Q: The target is a deazaflavin-dependent nitroreductase from Streptomyces.

Target sequence: MAGVLRRDLLLTTRGRKSGLLRRAALAYVRDEDAYVLTASNAGADRHPVWYLNMLATPEVTLQVGAATFPATARPATEAESARLWPEVVAAMPSYAAYRTATTREIPLVLVTPTGRAS

Starting minibinder: MKKIEIILNVYKDSKDFRKVNVFLNLGGGIKRIQMKVKKKLSEKQILKDVKEYLKKKGYEVIDSFFNYYYEYQ

In silico complex, binder last:
Amino acid sequence: MAGVLRRDLLLTTRGRKSGLLRRAALAYVRDEDAYVLTASNAGADRHPVWYLNMLATPEVTLQVGAATFPATARPATEAESARLWPEVVAAMPSYAAYRTATTREIPLVLVTPTGRAS
Amino acid sequence: MKKIEIILNVYKDSKDFRKVNVFLNLGGGIKRIQMKVKKKLSEKQILKDVKEYLKKKGYEVIDSFFNYYYEYQ
């Protein structure tokens, strides 16, 4: 019997104030060719820094396993969020409590590859 | 020793401790190690402790990124 299956990736964003590259490790699920990230900040009322960075500069880099490739990030639409949230909670059950613990909506982010892995 | 970068996700976990997920970028994949650290430890002390632990495991940390998942950023 397998335990909790968790898949993590590395997201590289450009800091919106500093201009320096930032790297975050994030759990994800898949939706077709997209990687679905959750901007939960552990239930806090503030968005995580990586989310703010990607809103300012949606051109990002993903590392998934050994593959590193450019991608573009965008917030999920309302319809996409409704469809994907159950899959996110299934993969990361602790996230269910985050939505009820905060007054803000927790965005999902779709990150789609745009180029070849290097 | 293998040279790696690490990513540290720091969470609120309990009144006296924080959960820290340390992600090792191994080049061929990403390995996660979960740790608890005393809440009062500084970023510098957390990094020092993690580097010492990883050195015993054969890794030299050459770059690090901290991410805080809580109300402070």
């Amino acid at each position: 019997m397998a335990g909790v299956l968790r898949r993590d990736l590395l997201l590289t964003t450009r800091g919106r104030k500093s201009g320096l590259l930032r790297r975050a490790a994030l759990a994800y699920v898949r939706d077709e060719d997209a990687y679905v990230l959750t901007a939960s900040n552990a239930g806090a009322d503030r968005h995580p820094v990586w989310y703010l960075n990607m809103l300012a500069t949606p051109e990002v880099t993903l590392q998934v396993g050994a593959a590193t490739f450019p991608a573009t990030a965008r917030p999920a639409t309302e319809a996409e969020s409704a469809r994907l949230w159950p899959e996110v909670v299934a993969a990361m059950p602790s996230y269910a409590a985050y939505r009820t613990a905060t007054t803000r909506e927790i965005p999902l982010v779709l990150v789609t590859p745009t180029g070849r892995a290097s | 020793m293998k040279k790696i970068e690490i990513i540290l996700n720091v969470y609120k976990d309990s009144k006296d401790f924080r959960k820290v997920n340390v992600f090792l970028n191994l080049g061929g994949g990403i390995k996660r190690i979960q740790m608890k650290v005393k809440k009062k430890l500084s970023e510098k002390q957390i990094l020092k402790d993690v580097k010492e632990y990883l050195k015993k495991k054969g890794y030299e940390v050459i770059d690090s990124f901290f991410n805080y998942y809580y109300e402070y950023q």

A: Every structure and binding outcome here is a model's prediction, not a measurement.

Q: If the starting binder, our first reference, acquires phenylalanine in place of Tyr68 and asparagine in place of Glu71, which way does binding move?

A: Probably nowhere; the prediction is about flat, so the reference stays. Position 68 only grazes target Asn41 with either ring, and position 71 trades a faint touch on target Ala44 for one on Arg46. Binder Tyr69 gains packing on target Ala42, while binder Asn9 loses its hydrogen bond.

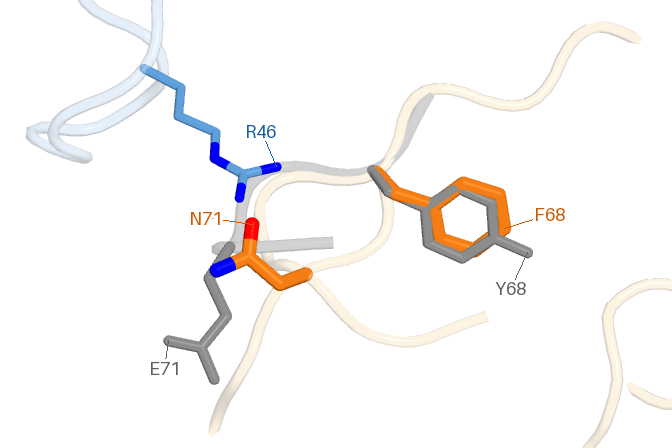
Asparagine in place of Glu71 and phenylalanine in place of Tyr68 with target Arg46, the old binder overlaid on the new pose (old side chains gray, new orange, target residues blue). Only one of the repeated predictions is pictured each time, with dashes for its possible hydrogen bonds; the discussion ignores those that don't recur across predictions.

Q: Do tyrosine in place of Phe23 and threonine in place of Gly28 compromise binding?

A: No, they are a predicted improvement, and both enter the reference. Either ring at 23 rests against target Asp8 and Ala25, and loop position 28 still skims target Gly65 and Ala66. The contacts don't explain the gain.

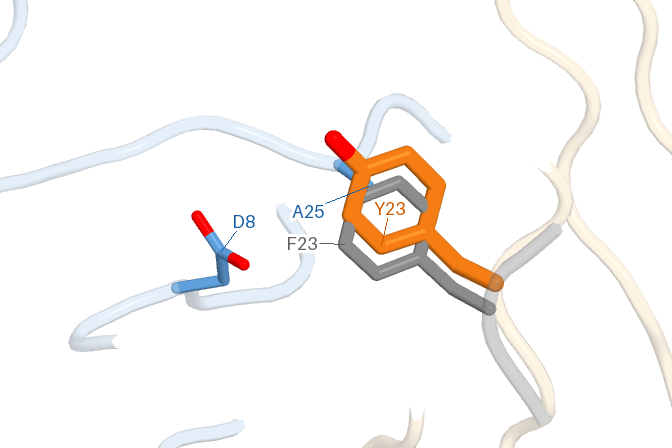
Tyrosine in place of Phe23, with target Asp8 and Ala25.

Q: Is there an affinity gain from tyrosine in place of Ile7, isoleucine in place of Arg32 and glutamine in place of Tyr68?

A: No, predicted affinity falls sharply. Ile7 lies against target Leu10, Arg23, Ala24 and Ala25, where tyrosine may be too bulky. This variant can't be placed reliably on the target, though, so the cause is uncertain.

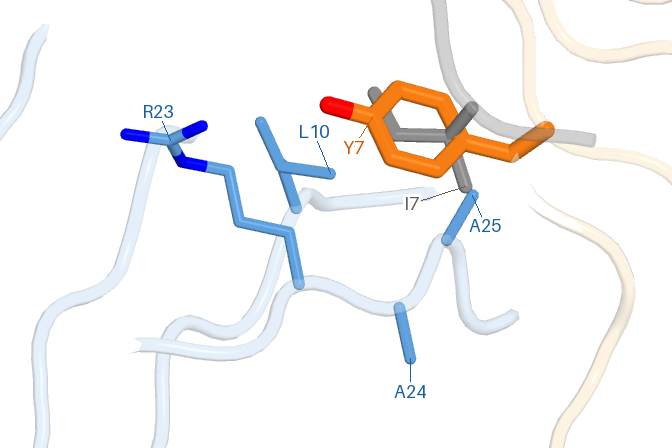
Tyrosine in place of Ile7, with target Leu10, Arg23, Ala24 and Ala25.

Q: Tell me plainly whether serine in place of Glu5, methionine in place of Ile7 and histidine in place of Tyr69 help or harm.

A: They harm predicted binding badly. Serine gives up Glu5's salt bridge to target Arg23, histidine loses Tyr69's contact with target Asn41, and methionine keeps only target Leu10 and Ala25. The binder shifts, and its Asp63 pairs with target Arg23, apparently too little compensation.

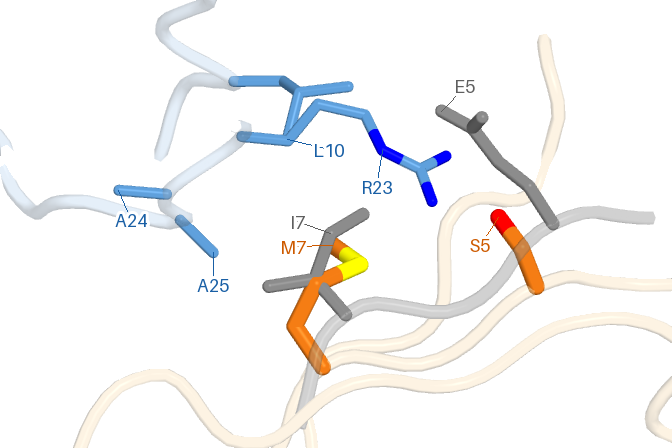
Methionine in place of Ile7 and serine in place of Glu5, with target Leu10 and Arg23 to Ala25.

Q: Suppose the reference takes valine in place of Tyr23 and valine in place of Arg32. Where does binding go?

A: Steeply downward, the model predicts. Removing Arg32 takes a positive charge away from target Arg6, but Val23 doesn't reach target Asp8. Binder Ile7 also loses target Leu10 and Ala25, and binder Ile30 loses target Leu9, suggesting a generally looser fit.

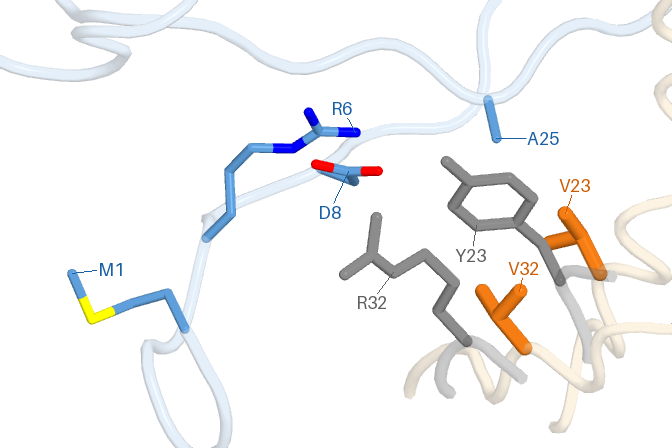
Valines in place of Tyr23 and Arg32, with target Arg6, Asp8 and Ala25.

Q: Does a step with glycine in place of Asn25, isoleucine in place of Phe65 and histidine in place of Glu71 compromise binding?

A: Yes, severely in the prediction. Gly25 bonds to target Gln63 through its backbone but has no side chain to cover Leu10. Ile65 hardly reaches target Arg23, whereas phenylalanine lies against both Arg22 and Arg23. The binder repositions, and His71's new contact with target Tyr98 doesn't rescue it.

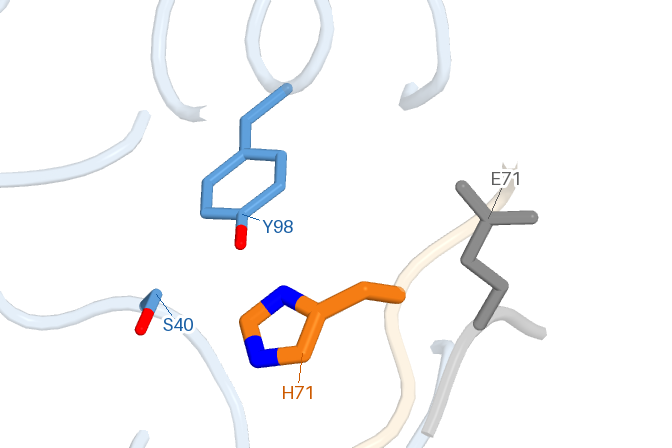
Histidine in place of Glu71 with target Ser40 and Tyr98, the old binder overlaid on the new pose.

Q: Do glutamine in place of Ile7 and tyrosine in place of Asn67 raise affinity?

A: No, computed affinity is much lower. Gln7 bonds to the backbone of target Arg23 but abandons Leu10, Ala24 and Ala25, a nonpolar patch that plausibly suits an amide poorly. Tyr67 keeps target Ala24 but loses asparagine's bond to the Arg23 backbone, and the pose moves.

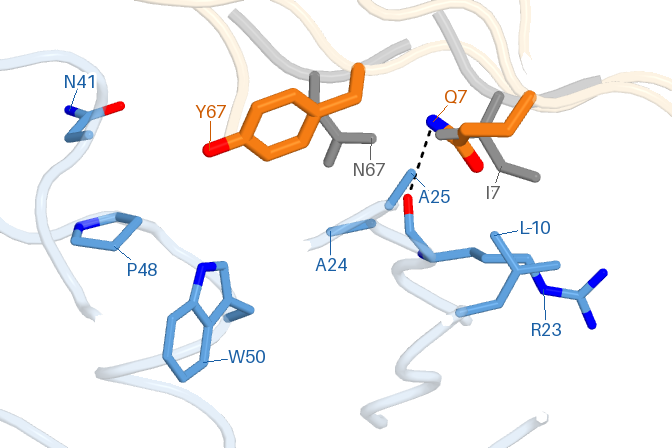
Glutamine in place of Ile7 and tyrosine in place of Asn67, with target residues including Leu10 and Arg23 to Ala25.

Q: Does glycine in place of Tyr70 help or harm?

A: It helps predicted binding and joins the reference. In the outgoing reference Tyr70 only brushes target Asn41 and Ala44. Gly70 hydrogen-bonds to that Asn41 through its backbone, and binder Tyr69 gains contact with target Pro48. Glycine's flexibility may let the loop settle more comfortably.

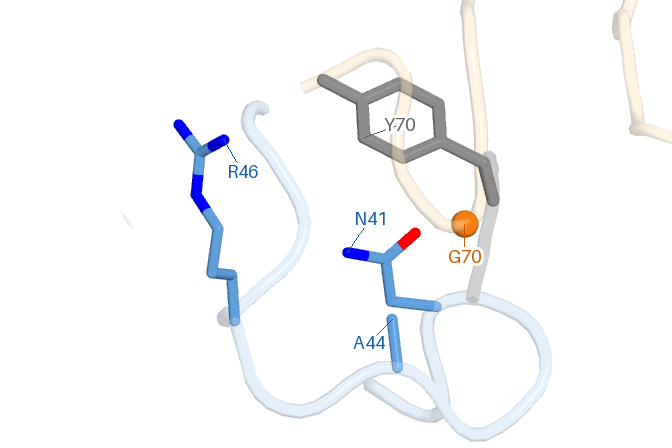
Glycine in place of Tyr70, with target Asn41, Ala44 and Arg46.

Q: With tryptophan in place of Ile7, valine in place of Tyr23 and tyrosine in place of Asn67, which way does binding move?

A: Far downward, by prediction. All three positions keep their target partners, and binder Arg32 even gains a salt bridge to target Asp8. But binder Phe65 comes off target Arg22 and Arg23, and binder Glu5 stops packing against the latter. The larger rings may crowd out their neighbours.

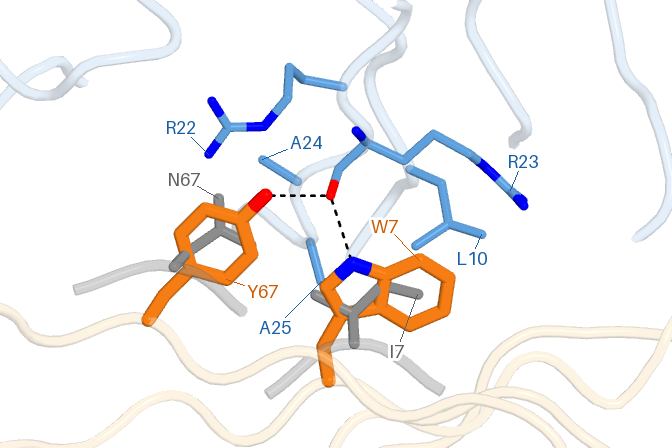
Tryptophan in place of Ile7 and tyrosine in place of Asn67, with target Leu10 and Arg22 to Ala25.

Q: Do aspartate in place of Glu5 and glutamate in place of Asn9 compromise binding?

A: Yes, modelled binding weakens. The shorter Asp5 keeps the salt bridge to target Arg23 but no longer packs against it, and Glu9 loses the hydrogen bond to the target's Ala25 backbone. Binder Ile7 and Asn67 lose packing too.

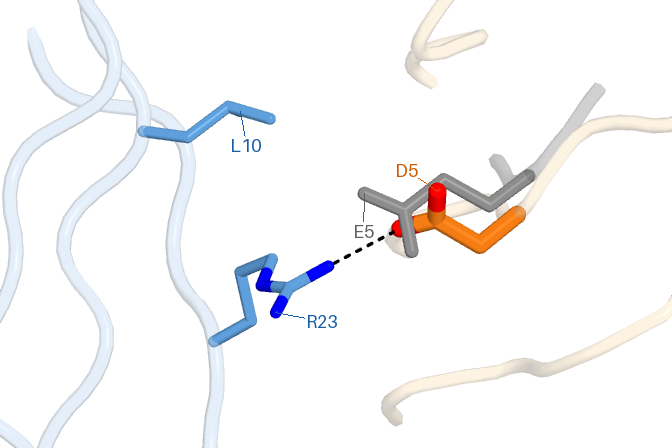
Aspartate in place of Glu5, with target Leu10 and Arg23.

Q: Is aspartate in place of Asn67 a gain-of-affinity change?

A: No, it greatly reduces predicted affinity. Contact with target Ala24 remains, but the hydrogen bond to the Arg23 backbone goes, and binder Glu5 and Ile7 lose packing. Asparagine can donate a hydrogen bond to a backbone carbonyl and the similarly sized aspartate cannot, which probably explains the loss.

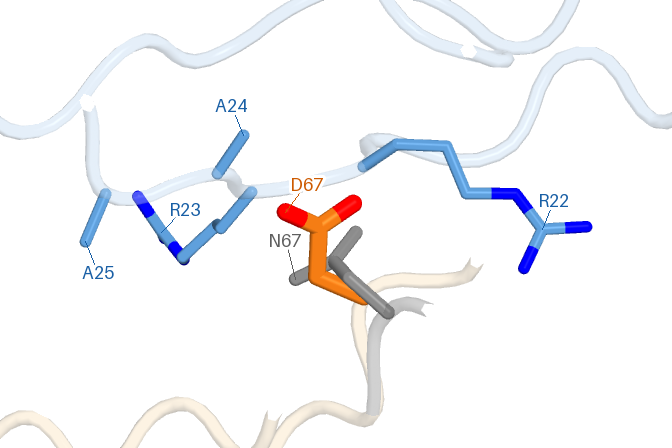
Aspartate in place of Asn67, with target Arg22 to Ala25.

Q: Plainly, do glutamate in place of Lys2, glycine in place of Thr28 and phenylalanine in place of Gly70 help or harm?

A: They harm, in the model. Position 2 has no lasting contact either way, and 28 stays marginal. Phe70 keeps the backbone bond to target Asn41 and adds packing on Ala44 and Arg46, while binder Tyr11 loses target Ala42. Reduced flexibility at 70 may matter, but this step doesn't isolate it.

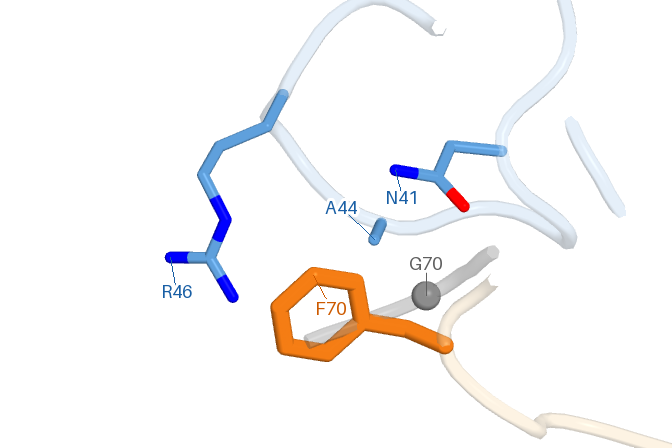
Phenylalanine in place of Gly70, with target Asn41, Ala44 and Arg46.

Q: If the reference acquires valine in place of Ile7, isoleucine in place of Phe66 and asparagine in place of Tyr72, where does binding go?

A: Upward, the model predicts, and all three carry forward. Val7 lets go of target Leu10 but keeps Arg23 to Ala25, and position 66 retains its backbone bond to target Arg22. Where Tyr72 has no stable partner, asparagine nestles against target Ala44 and Asp45 and bonds to the latter's backbone. That is a plausible source of the gain, though the changes can't be separated.

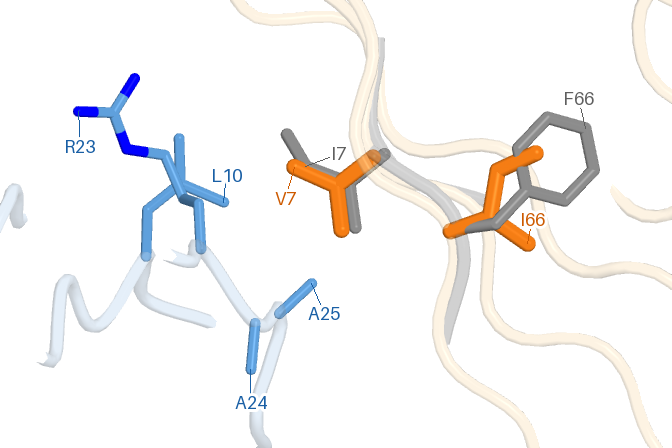
Valine in place of Ile7 and isoleucine in place of Phe66, with target Leu10 and Arg23 to Ala25.

Q: Does histidine in place of Gly70 compromise binding relative to this reference?

A: Yes, expected binding drops. His70 still bonds to target Asn41, but the backbone-to-backbone hydrogen bond that glycine now makes there disappears. This again suggests a loop shape that glycine adopts more easily.

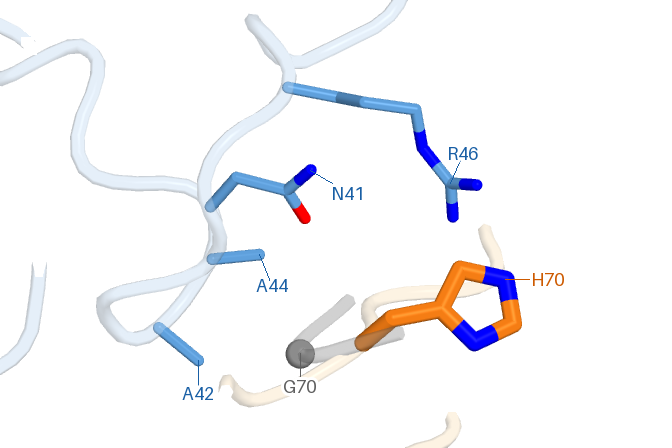
Histidine in place of Gly70, with target Asn41, Ala42, Ala44 and Arg46.

Q: Does affinity improve with serine in place of Thr28, isoleucine in place of Arg32 and isoleucine in place of Glu71?

A: No, it is predicted to decline. Ile32 packs against target Asp8, which also gains a hydrogen bond from binder Tyr23, while positions 28 and 71 stay peripheral. Binder Gln73 loses its backbone bond to target Arg46, but the contacts offer no clear explanation.

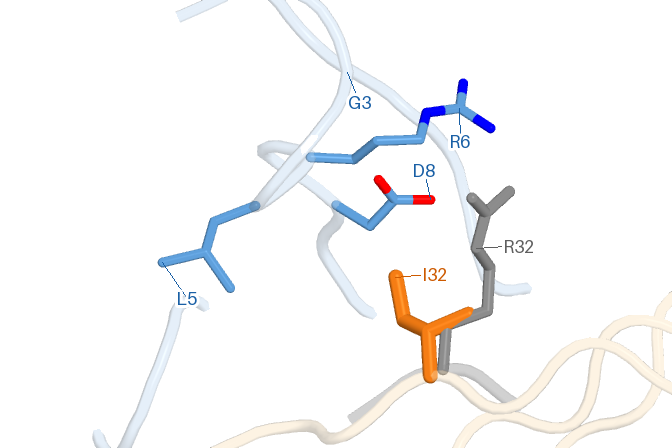
Isoleucine in place of Arg32, with target Gly3, Leu5, Arg6 and Asp8.

Q: Does methionine in place of Gln73 help or harm?

A: Neither, really; predicted binding is about the same, and the reference keeps glutamine. The backbone bond to target Arg46 fades to a glancing contact, so it seems to contribute little.

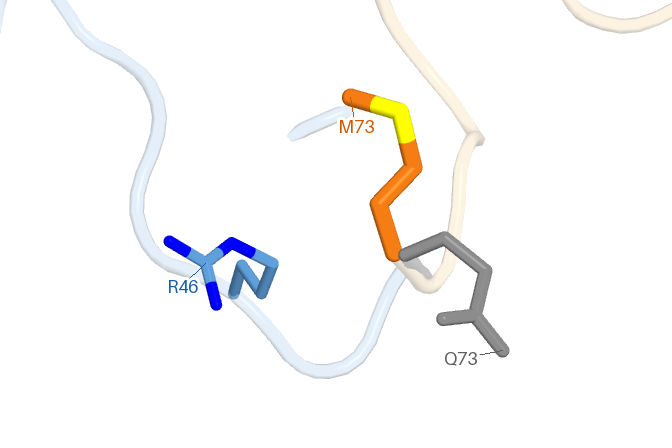
Methionine in place of Gln73, with target Arg46.

Q: Which way does binding move with arginine in place of Tyr23 and arginine in place of Lys31?

A: Downward, in the prediction. The binder's new Arg23 keeps target Ala25 and forms a salt bridge with Asp8, but it also approaches target Arg6. That repulsion, or losing the ring, may outweigh the bridge. Position 31 makes no consistent contact with either side chain.

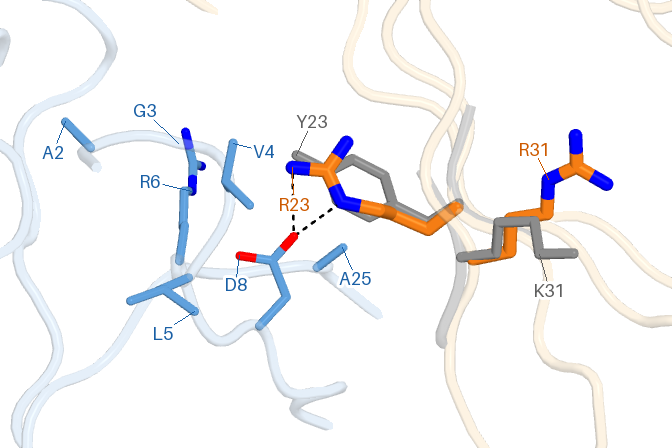
Arginines in place of Tyr23 and Lys31, with target residues including Arg6, Asp8 and Ala25.

Q: Do aspartate in place of Asn9 and tyrosine in place of Gly27 compromise binding?

A: Yes, computed binding is weaker. Asp9 loses the bond to the target's Ala25 backbone, as glutamate does there, and binder Asn67 slips off target Ala24. Tyr27 merely skirts target Gln63, Gly65 and Ala66, apparently offering little in return.

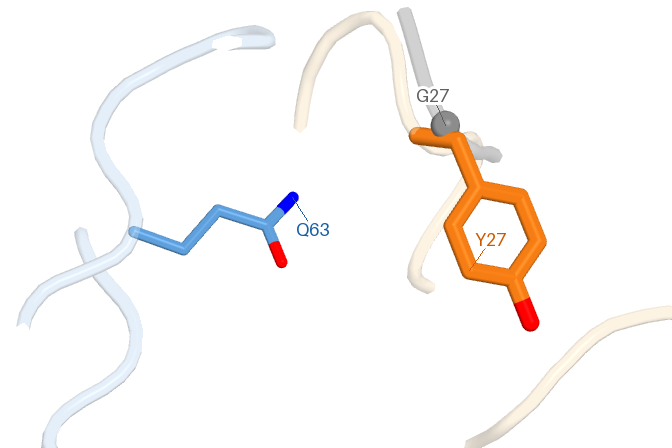
Tyrosine in place of Gly27, with target Gln63.

Q: Which design is best overall?

A: The current reference, predicted to bind far better than the start. It has tyrosine in place of Phe23, threonine in place of Gly28, glycine in place of Tyr70, valine in place of Ile7, isoleucine in place of Phe66 and asparagine in place of Tyr72.

Final sequence: MKKIEIVLNVYKDSKDFRKVNVYLNLGTGIKRIQMKVKKKLSEKQILKDVKEYLKKKGYEVIDSFINYYGENQ

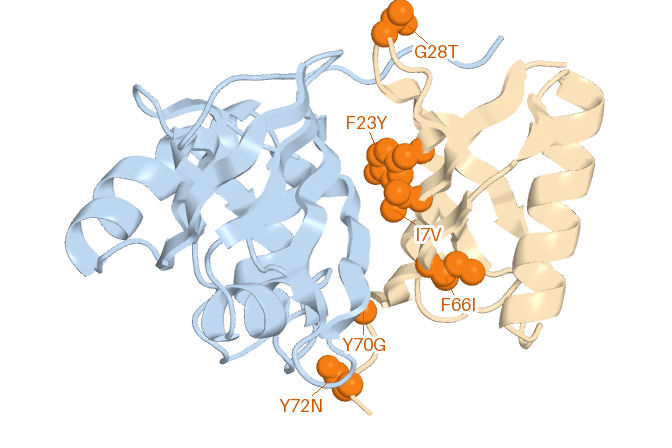
The whole final complex, target pale blue and binder pale orange, with side chains that differ from the start as orange spheres.

Q: What does this target want from a binder?

A: The predictions favor a close fit along the target strand from Arg22 to Ala25. Binder Asn9 and Asn67 supply amides that bond to its backbone, Glu5 pairs with its Arg23, Phe65 lies against its arginines, and position 7 provides a compact, branched hydrophobe, valine or isoleucine.

Alongside, they favor an aromatic ring at binder position 23 over target Asp8 and Ala25, with binder Asn25 and Ile30 covering target Leu10. At the target loop from Asn41 to Asp45, the favored binder has Tyr11 and Tyr69 for packing, a flexible Gly70 and a small polar Asn72.

They disfavor acids at binder positions 9 and 67, long or bulky side chains at 7, tyrosine at 67, valine or arginine at 23, and rings at 70. The case is clearest for Asn67 and Gly70, where single changes isolate the effect; the rest is inferred from contacts and combined changes.